# Antibody Fv variants against a thiamine-phosphate synthase

The target is thiamine-phosphate synthase from Chloroflexota: MLKRKNFPNKILCLITDTKIKNKKETLNIIENSVSSGFNMIQLREKHMSSLELLDFGRKIQKIINNRALFIINDRVDIAMALKSDGIHLGEKSIPINLVKNLLGKEFLIGKSIHQVDSSLSIYESLINYWILGPIYKTLSHPNSKPIGLTPISELKKISKTPIIGIGGINENNSKDVIKKGCSGVAVKRYILESQKIHDDTKLIMKSIT

The starting Fv, with heavy (H:) and light (L:) chains each numbered sequentially and target residues left unprefixed, is: VH: QVQLLESGAELARPGASVKLSCKASGYTFTSRAMQWVRQRPGQGLEWIGAIRPYDGITRYSQKFKGKATLTADTSSSTASMQLSSLASEDSAVYYCARPDKTMDYWGQGTSVTVSS VL: DIQMTQSPSSLSASLGGKVTITCKANQDINEALAWYQHKPGKGPRLLIYYASLLASGISSRFSGSGSGRDYSFSISNLEPEDAATYYCLQFSTLPHTFGGGTKLEIK

A model of the two together, with the target as the first chain:
């Protein structure tokens, strides 16, 4: 049974990438991150088979132990099988109305955007949060032009849906992201490559609160 | 370069239906919603609705619910609006428009005349 | 729906002069306001977006300002091609709504 979620006032999201850290290391990082204040974990592993992704997702879900929102990237079938808290949709994911038909109203739905225009208001009340980026230059997408902070304020003018900033975010620049109107931040390399996860989590948490 | 080419003028009888089309080129058709606006003779601009071609999600101004039906054909990069149960007040020029920030790119307009 | 009250409905001005047109929303639209020029036989042309930002290729003779519910638009150094009808548009929430329009004549 899917349950209705209380969406946190401020989101600190970790996105997985087993190309940066292997599965075992990633599970340990997730435990440390959730214990230190991360309240959303997004499983995003485009290279994994369905069975691999399901098995890895079960291990992540057990480690989270309901201390954070657990979000599946793209794979509706895996989100359904795991009974995750939600699903995150990219530009190449299946259409949102089909996702809603398959998952029902209890799943949180997030959507990625990389530019802001007035037609995005069409999604108002259909999704639970935006992920907007890349805000800053990031090694994860070295050929992508960062969009900067201005799109955050533009989106706030046309949507009441919470915005999570992504791309090149760390403890030194996340305060500006929040000041422009984001309700949280998502990080990948900042935590996955951290040598001091607890300390870095505390630093970025202070920056966004 | 972005171009929106609308279908030709329509002459219709009261009670009939017409289907207006807007063929898009110069961008990825599914990347943005297509919006529709009309202008009645001697009147201002009115926003009708929008459709996102990728997933078919539509929004309508309340005034046009039941009057206008928006569709999109991704194989031909064409957005369409069907106007039903035509009356004299539906005589207008109808525009399609696509945003970059808001409605930045517009078609040339399609004239619809409903003869009494 | 958000109502946009545009004033004046018509306006006549001399070449080289300056005109100002206003739009008032019945609720806060958070600067999600655009200004359009519309001439017969053509689609509307975007001049200003987000209340004050000049659209690409638009002369700096056009300007906009405002916040909250109250917005204004000005054309300086009027030229013959400025004769047109001008509309504001709020795009803060759906449905998007236009002001009633201002017909500008150059005498």
């Amino acid at each position: 049974m899917l349950k209705r979620k209380n969406f946190p006032n401020k989101i600190l999201c970790l996105i997985t990438d087993t190309k940066i850290k292997n599965k075992k290391e990633t599970l340990n990082i997730i435990e440390n991150s959730v214990s230190s204040g991360f309240n959303m974990i997004q499983l995003r592993e485009k290279h994994m088979s369905s069975l691999e992704l399901l098995d890895f997702g079960r291990k992540i879900q057990k480690i989270i132990n309901n201390r954070a929102l657990f979000i599946i990237n793209d794979r509706v079938d895996i989100a359904m099988a795991l009974k995750s808290d939600g699903i995150h949709l990219g530009e190449k994911s299946i259409p949102i109305n089909l996702v809603k038909n398959l998952l029902g109203k209890e799943f949180l739905i997030g959507k990625s955007i990389h530019q802001v225009d007035s037609s995005l208001s069409i999604y108002e009340s259909l999704i639970n949060y935006w992920i907007l980026g890349p805000i800053y230059k990031t090694l994860s997408h070295p050929n992508s032009k960062p969009i900067g902070l201005t799109p955050i304020s533009e989106l706030k003018k046309i949507s009441k849906t919470p915005i999570i900033g992504i791309g090149g975010i760390n403890e030194n620049n996340s305060k500006d992201v929040i000041k422009k109107g984001c309700s949280g931040v998502a990080v990948k390399r900042y935590i996955l490559e951290s040598q001091k996860i607890h300390d870095d989590t505390k630093l970025i948490m202070k920056s966004i609160t | 370069q972005v171009q929106l080419l609308e279908s030709g003028a329509e002459l219709a009888r009261p009670g009939a239906s017409v289907k207006l089309s807007c063929k898009a080129s110069g961008y990825t058709f599914t990347s943005r919603a297509m919006q529709w606006v009309r202008q009645r003779p001697g009147q201002g601009l009115e926003w009708i609705g929008a459709i996102r071609p990728y997933d078919g999600i539509t929004r309508y101004s309340q005034k046009f619910k039941g009057k206008a039906t928006l569709t999109a054909d991704t194989s031909s990069s064409t957005a369409s609006m069907q106007l039903s149960s035509l009356a004299s007040e539906d005589s207008a020029v109808y525009y399609c428009a696509r945003p970059d920030k808001t409605m930045d790119y517009w078609g040339q307009g399609t004239s619809v005349t409903v003869s009494s | 729906d958000i109502q946009m009250t545009q004033s004046p409905s018509s306006l006549s001005a001399s070449l080289g002069g300056k005109v100002t047109i206003t739009c008032k929303a019945n609720q806060d639209i958070n600067e999600a306001l655009a200004w359009y020029q519309h001439k017969p036989g053509k689609g509307p042309r975007l001049l200003i977006y987000y209340a004050s930002l000049l659209a690409s290729g638009i002369s700096s003779r056009f300007s906009g300002s405002g916040s909250g519910r109250d917005y204004s638009f000005s054309i300086s150094n009027l030229e013959p091609e400025d004769a047109a009808t001008y509309y504001c548009l709020q795009f803060s929430t759906l449905p998007h709504t236009f002001g009633g329009g201002t017909k500008l004549e150059i005498k």

All structures and binding effects are computed estimates, presumably reasonable but not measured.

## H:Arg32→Met

In CDR-H1, H:Arg32 hydrogen-bonds to Gln115 and forms a salt bridge with Asp117. The methionine mutant's predicted grip on the target is far looser than before. No reliable binding position emerges, possibly because the starting design depends on polar contacts that methionine cannot make.

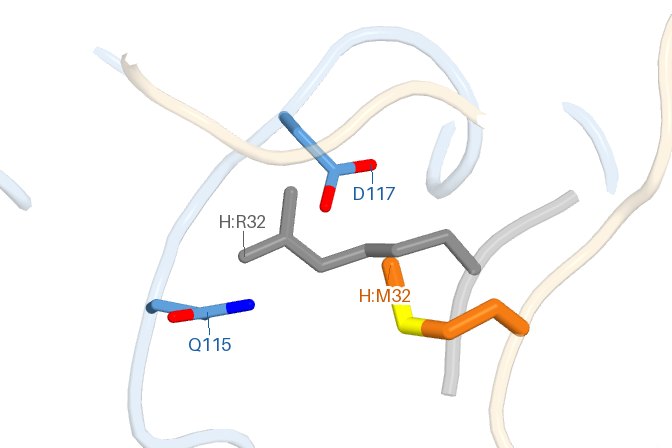
H:Arg32→Met beside Gln115 and Asp117, with the old side chain gray, the new one orange and target residues blue. The close-ups each come from a single predicted structure, whose polar contacts are dashed; the text goes by what most predictions agree on, which may be fewer bonds.

## H:Ile57→Val and L:Tyr50→Arg

H:Ile57 in CDR-H2 lies against Ile96, Ile122, Tyr123 and Leu126, while L:Tyr50 in CDR-L2 rests on Glu154 and Lys157. This mutant may well bind far less tightly than the starting design, and its placement is uncertain. Valine could underfill the hydrophobic patch, or arginine could repel Lys157, but the effects cannot be separated.

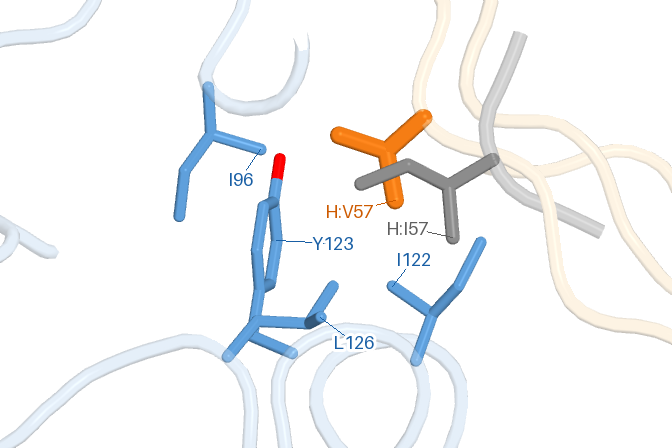
H:Ile57→Val with Ile96, Ile122, Tyr123 and Leu126.

## H:Pro99→Val and L:Ser92→Thr

H:Pro99 in CDR-H3 contacts Asp117, and L:Ser92 in CDR-L3 hydrogen-bonds to the Lys157 backbone. One would expect this mutant to bind more tightly than the starting design, and both replacements are carried forward.

Valine adds contact with Ser119, while threonine preserves the hydrogen bond. H:Arg52 takes over the Asp117 salt bridge from H:Arg32. A closer fit around Ser119 may explain the gain, though neither replacement is tested alone.

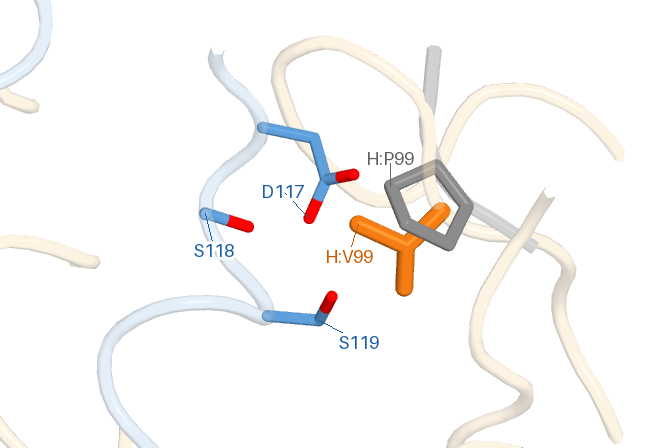
H:Pro99→Val with Asp117, Ser118 and Ser119.

## L:Phe91→Asn and L:Thr92→Tyr

In CDR-L3, L:Phe91 sits against Ser118 and Ile158, and L:Thr92 bonds to the Lys157 backbone. The paired replacements leave the Fv a weaker binder in the prediction.

Asparagine makes no lasting contact, and tyrosine only grazes Lys160. The Fv shifts, and H:Lys101 loses its backbone hydrogen bonding to Ser118. Losing either the aromatic ring or the compact hydroxyl side chain could unseat the loop.

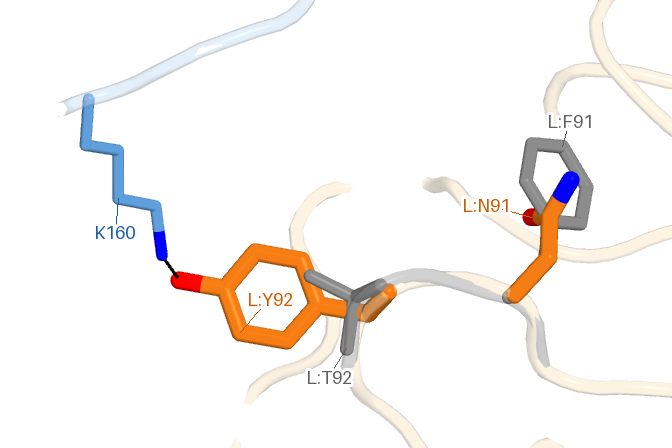
L:Phe91→Asn and L:Thr92→Tyr near Lys160, with the earlier binder overlaid on the mutant's pose.

## H:Arg52→Ile

H:Arg52 in CDR-H2 pairs with Asp117, hydrogen-bonds to Ser119 and Tyr123, and lies against Ile122 and Tyr123. The predicted verdict on isoleucine is a gain, and this mutant becomes the best design so far.

Isoleucine retains only the packing against Ile122 and Tyr123. Nearby, H:Tyr54 bonds to the Ser93 backbone, H:Ile57 reaches Leu126 and H:Arg59 bonds to Ser125. A compact hydrophobic residue probably suits this patch better than a charge that is costly to strip of water.

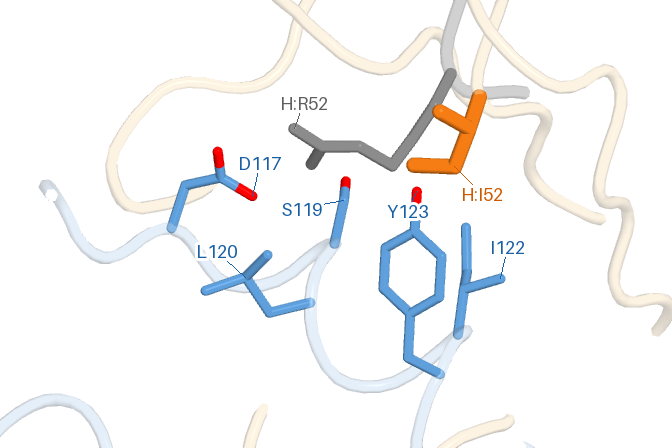
H:Arg52→Ile with Asp117, Ser119, Leu120, Ile122 and Tyr123.

## L:Ala32→Val

L:Ala32 in CDR-L1 only brushes Lys157. The valine mutant's modelled grip is looser than that of the best design so far.

Valine presses against Lys157, but neighbouring L:Glu31 loses its salt bridge to that lysine. The added bulk may disturb an arrangement that alanine leaves room for.

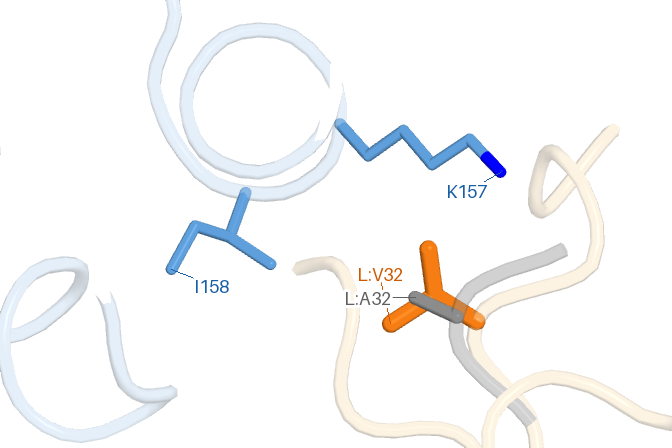
L:Ala32→Val with Lys157 and Ile158.

## H:Ala33→Met and L:Tyr50→Arg

H:Ala33 in CDR-H1 lightly touches Ser119, and L:Tyr50 lies along Glu154 and Lys157. This mutant is predicted to bind far less tightly than the best design so far, with no dependable placement.

Methionine may crowd Ser119. Arginine at L:50 is common to this mutant and an earlier large loss, which makes it suspect without isolating its effect.

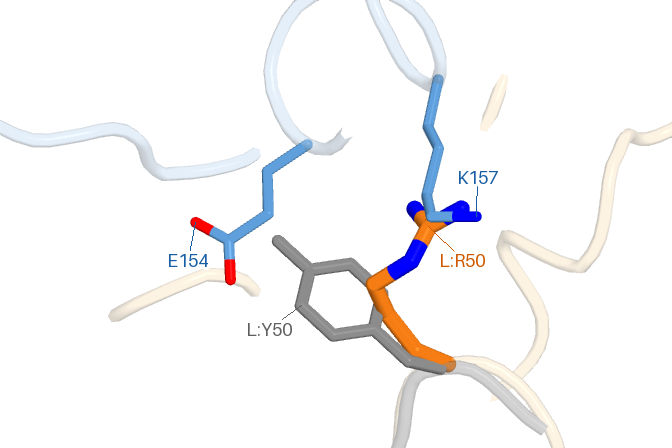
L:Tyr50→Arg with Glu154 and Lys157, the mutant overlaid on the earlier design's pose.

## H:Arg59→Lys and L:Ala32→Asp

H:Arg59 in CDR-H2 lies against Ile122 and hydrogen-bonds to its backbone and to Ser125. L:Ala32 skims Lys157. One would expect the double mutant to bind much more weakly than the best design so far.

Lysine keeps the packing but loses the hydrogen bonds. Aspartate forms no salt bridge with Lys157, and L:Asn30 loses its backbone hydrogen bond to that residue. Either replacement could be responsible.

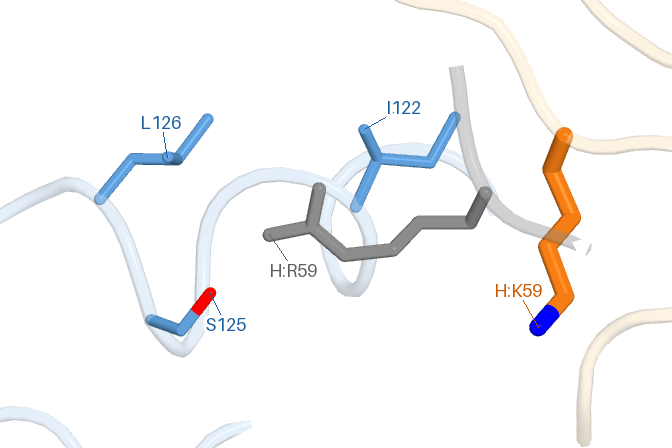
H:Arg59→Lys with Ile122, Ser125 and Leu126.

## L:Phe91→Tyr

In the best design so far, L:Phe91 rests on Ser118. Replacement with tyrosine leaves the Fv a weaker predicted binder.

The ring contacts Ser118 and Ile158, but its hydroxyl finds no hydrogen-bond partner on the target, and the bond from L:Asn30 to Lys157 disappears. This position appears to prefer a nonpolar side chain.

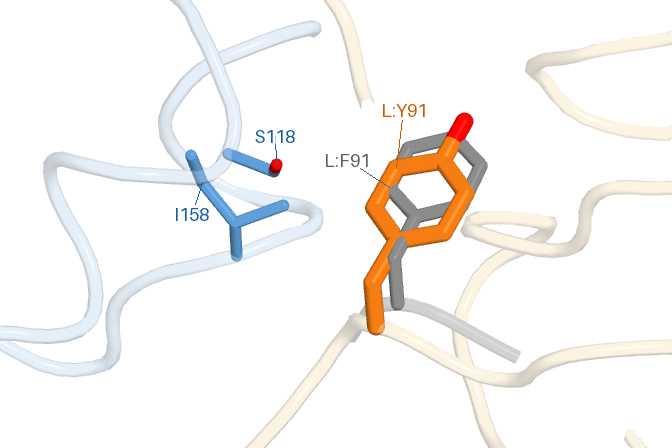
L:Phe91→Tyr with Ser118 and Ile158.

## L:Leu94→Trp

L:Leu94 in CDR-L3 fits against Ser121 and Ile122. For tryptophan, the computed verdict is a loss.

The larger ring only glances off Ser121, Ile122 and Glu124, and H:Arg59 no longer bonds to Ser125. Tryptophan is probably too bulky to settle against the helix as leucine does.

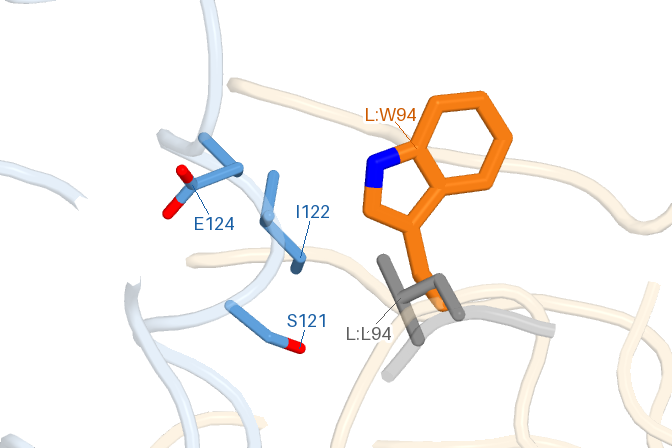
L:Leu94→Trp with Ser121, Ile122 and Glu124.

## L:Ala32→Asp

Here L:Ala32, at the edge of contact with Lys157, is the only residue replaced. The aspartate mutant's predicted grip is far looser than that of the best design so far, and no trustworthy complex is obtained.

Aspartate alone could therefore account for the loss seen with H:Arg59→Lys. Together with valine, it suggests a cramped site where a buried charge is costly even with a lysine nearby.

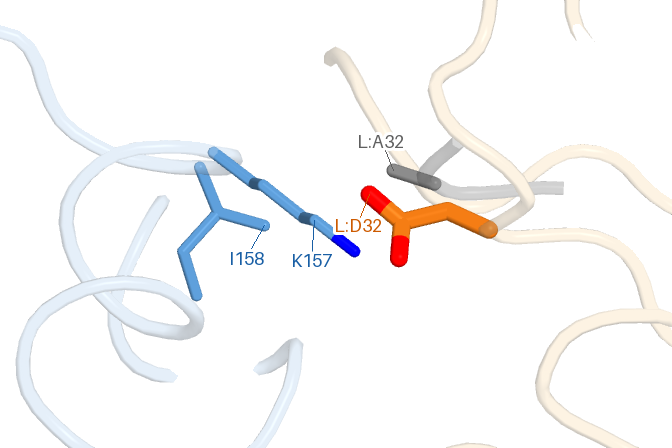
L:Ala32→Asp with Lys157 and Ile158.

## L:Tyr50→Phe

L:Tyr50 lays its ring against Glu154 and Lys157. Taken alone, the phenylalanine replacement may well give binding about as tight as that of the best design so far, and it is not carried forward.

Phenylalanine preserves the same contacts, suggesting that the ring does the work and the hydroxyl is dispensable.

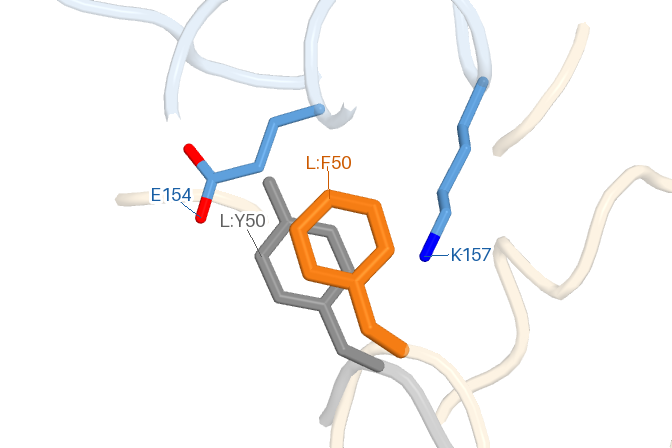
L:Tyr50→Phe with Glu154 and Lys157.

## H:Asp55→Glu

H:Asp55 in CDR-H2 touches Pro95 and hydrogen-bonds to Tyr123. One would expect the glutamate mutant to bind about as tightly as the best design so far, which keeps its aspartate.

Glutamate retains the Tyr123 bond, reaches the Ile96 backbone and forms a salt bridge with Lys111. However, H:Ile57 loses contact with Asn97 and H:Arg59 with Ser125, so the changes may cancel.

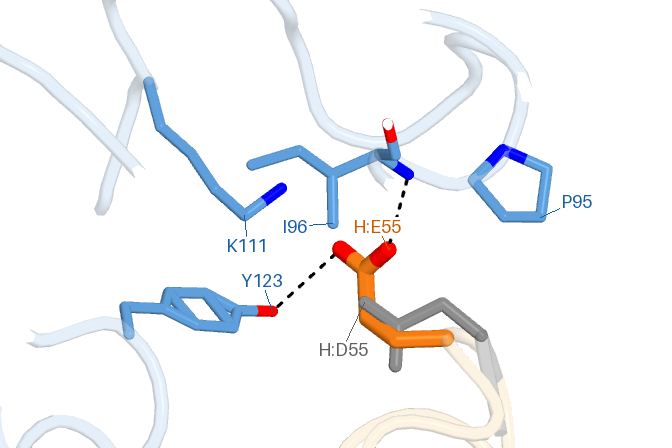
H:Asp55→Glu with Pro95, Ile96, Lys111 and Tyr123.

## H:Ala33→Gly

H:Ala33 makes only marginal contact with Ser119. Glycine leaves the Fv a stronger predicted binder and is retained.

Glycine itself still only brushes Ser119, but H:Ile52 now packs against that serine, and H:Asp100 gains a backbone-to-backbone hydrogen bond with Ser118. Removing the methyl group probably lets the surrounding loops approach more closely.

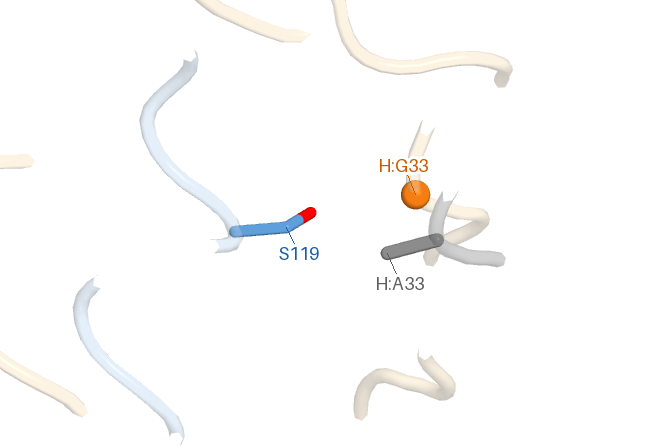
H:Ala33→Gly with Ser119.

## Resulting design

The best design overall combines H:Ala33→Gly, H:Arg52→Ile, H:Pro99→Val and L:Ser92→Thr. It has a confidently modelled interface and is predicted to bind far more tightly than the starting Fv.

Its sequence is: VH: QVQLLESGAELARPGASVKLSCKASGYTFTSRGMQWVRQRPGQGLEWIGAIIPYDGITRYSQKFKGKATLTADTSSSTASMQLSSLASEDSAVYYCARVDKTMDYWGQGTSVTVSS VL: DIQMTQSPSSLSASLGGKVTITCKANQDINEALAWYQHKPGKGPRLLIYYASLLASGISSRFSGSGSGRDYSFSISNLEPEDAATYYCLQFTTLPHTFGGGTKLEIK

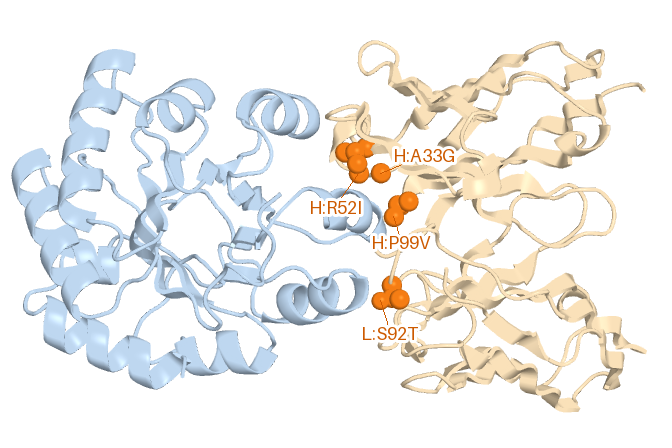
The final complex, with the target pale blue, the binder pale orange and side chains that differ from the start shown as orange spheres.

## What the predictions favor

Around Ser119, Ile122 and Tyr123, the predictions favor close hydrophobic packing, with isoleucine at H:52, leucine at L:94 and glycine making room at H:33. H:Ile57 extends this packing to Ile96. It is flanked by H:Arg59, which bonds to Ser125 and the Ile122 backbone, and by an acid at H:55, where aspartate or glutamate can bond to Tyr123.

Ser118 is held by the backbone of H:Asp100 and H:Lys101, with H:Val99 and the nonpolar ring of L:Phe91 alongside. Salt bridges join H:Lys101 to Glu154 and L:Glu31 to Lys157. This region also favors tyrosine or phenylalanine at L:50, alanine at L:32 and a small hydroxyl side chain at L:92 to meet the Lys157 backbone.

The predictions disfavor bulk or charge at L:32, tyrosine at L:91, tryptophan at L:94 and, in the starting design, methionine at H:32. Arginine at L:50 and methionine at H:33 are suspect, though neither is tested alone. A salt bridge to Asp117 proves dispensable, and added contacts appear to help little when they displace neighbouring ones.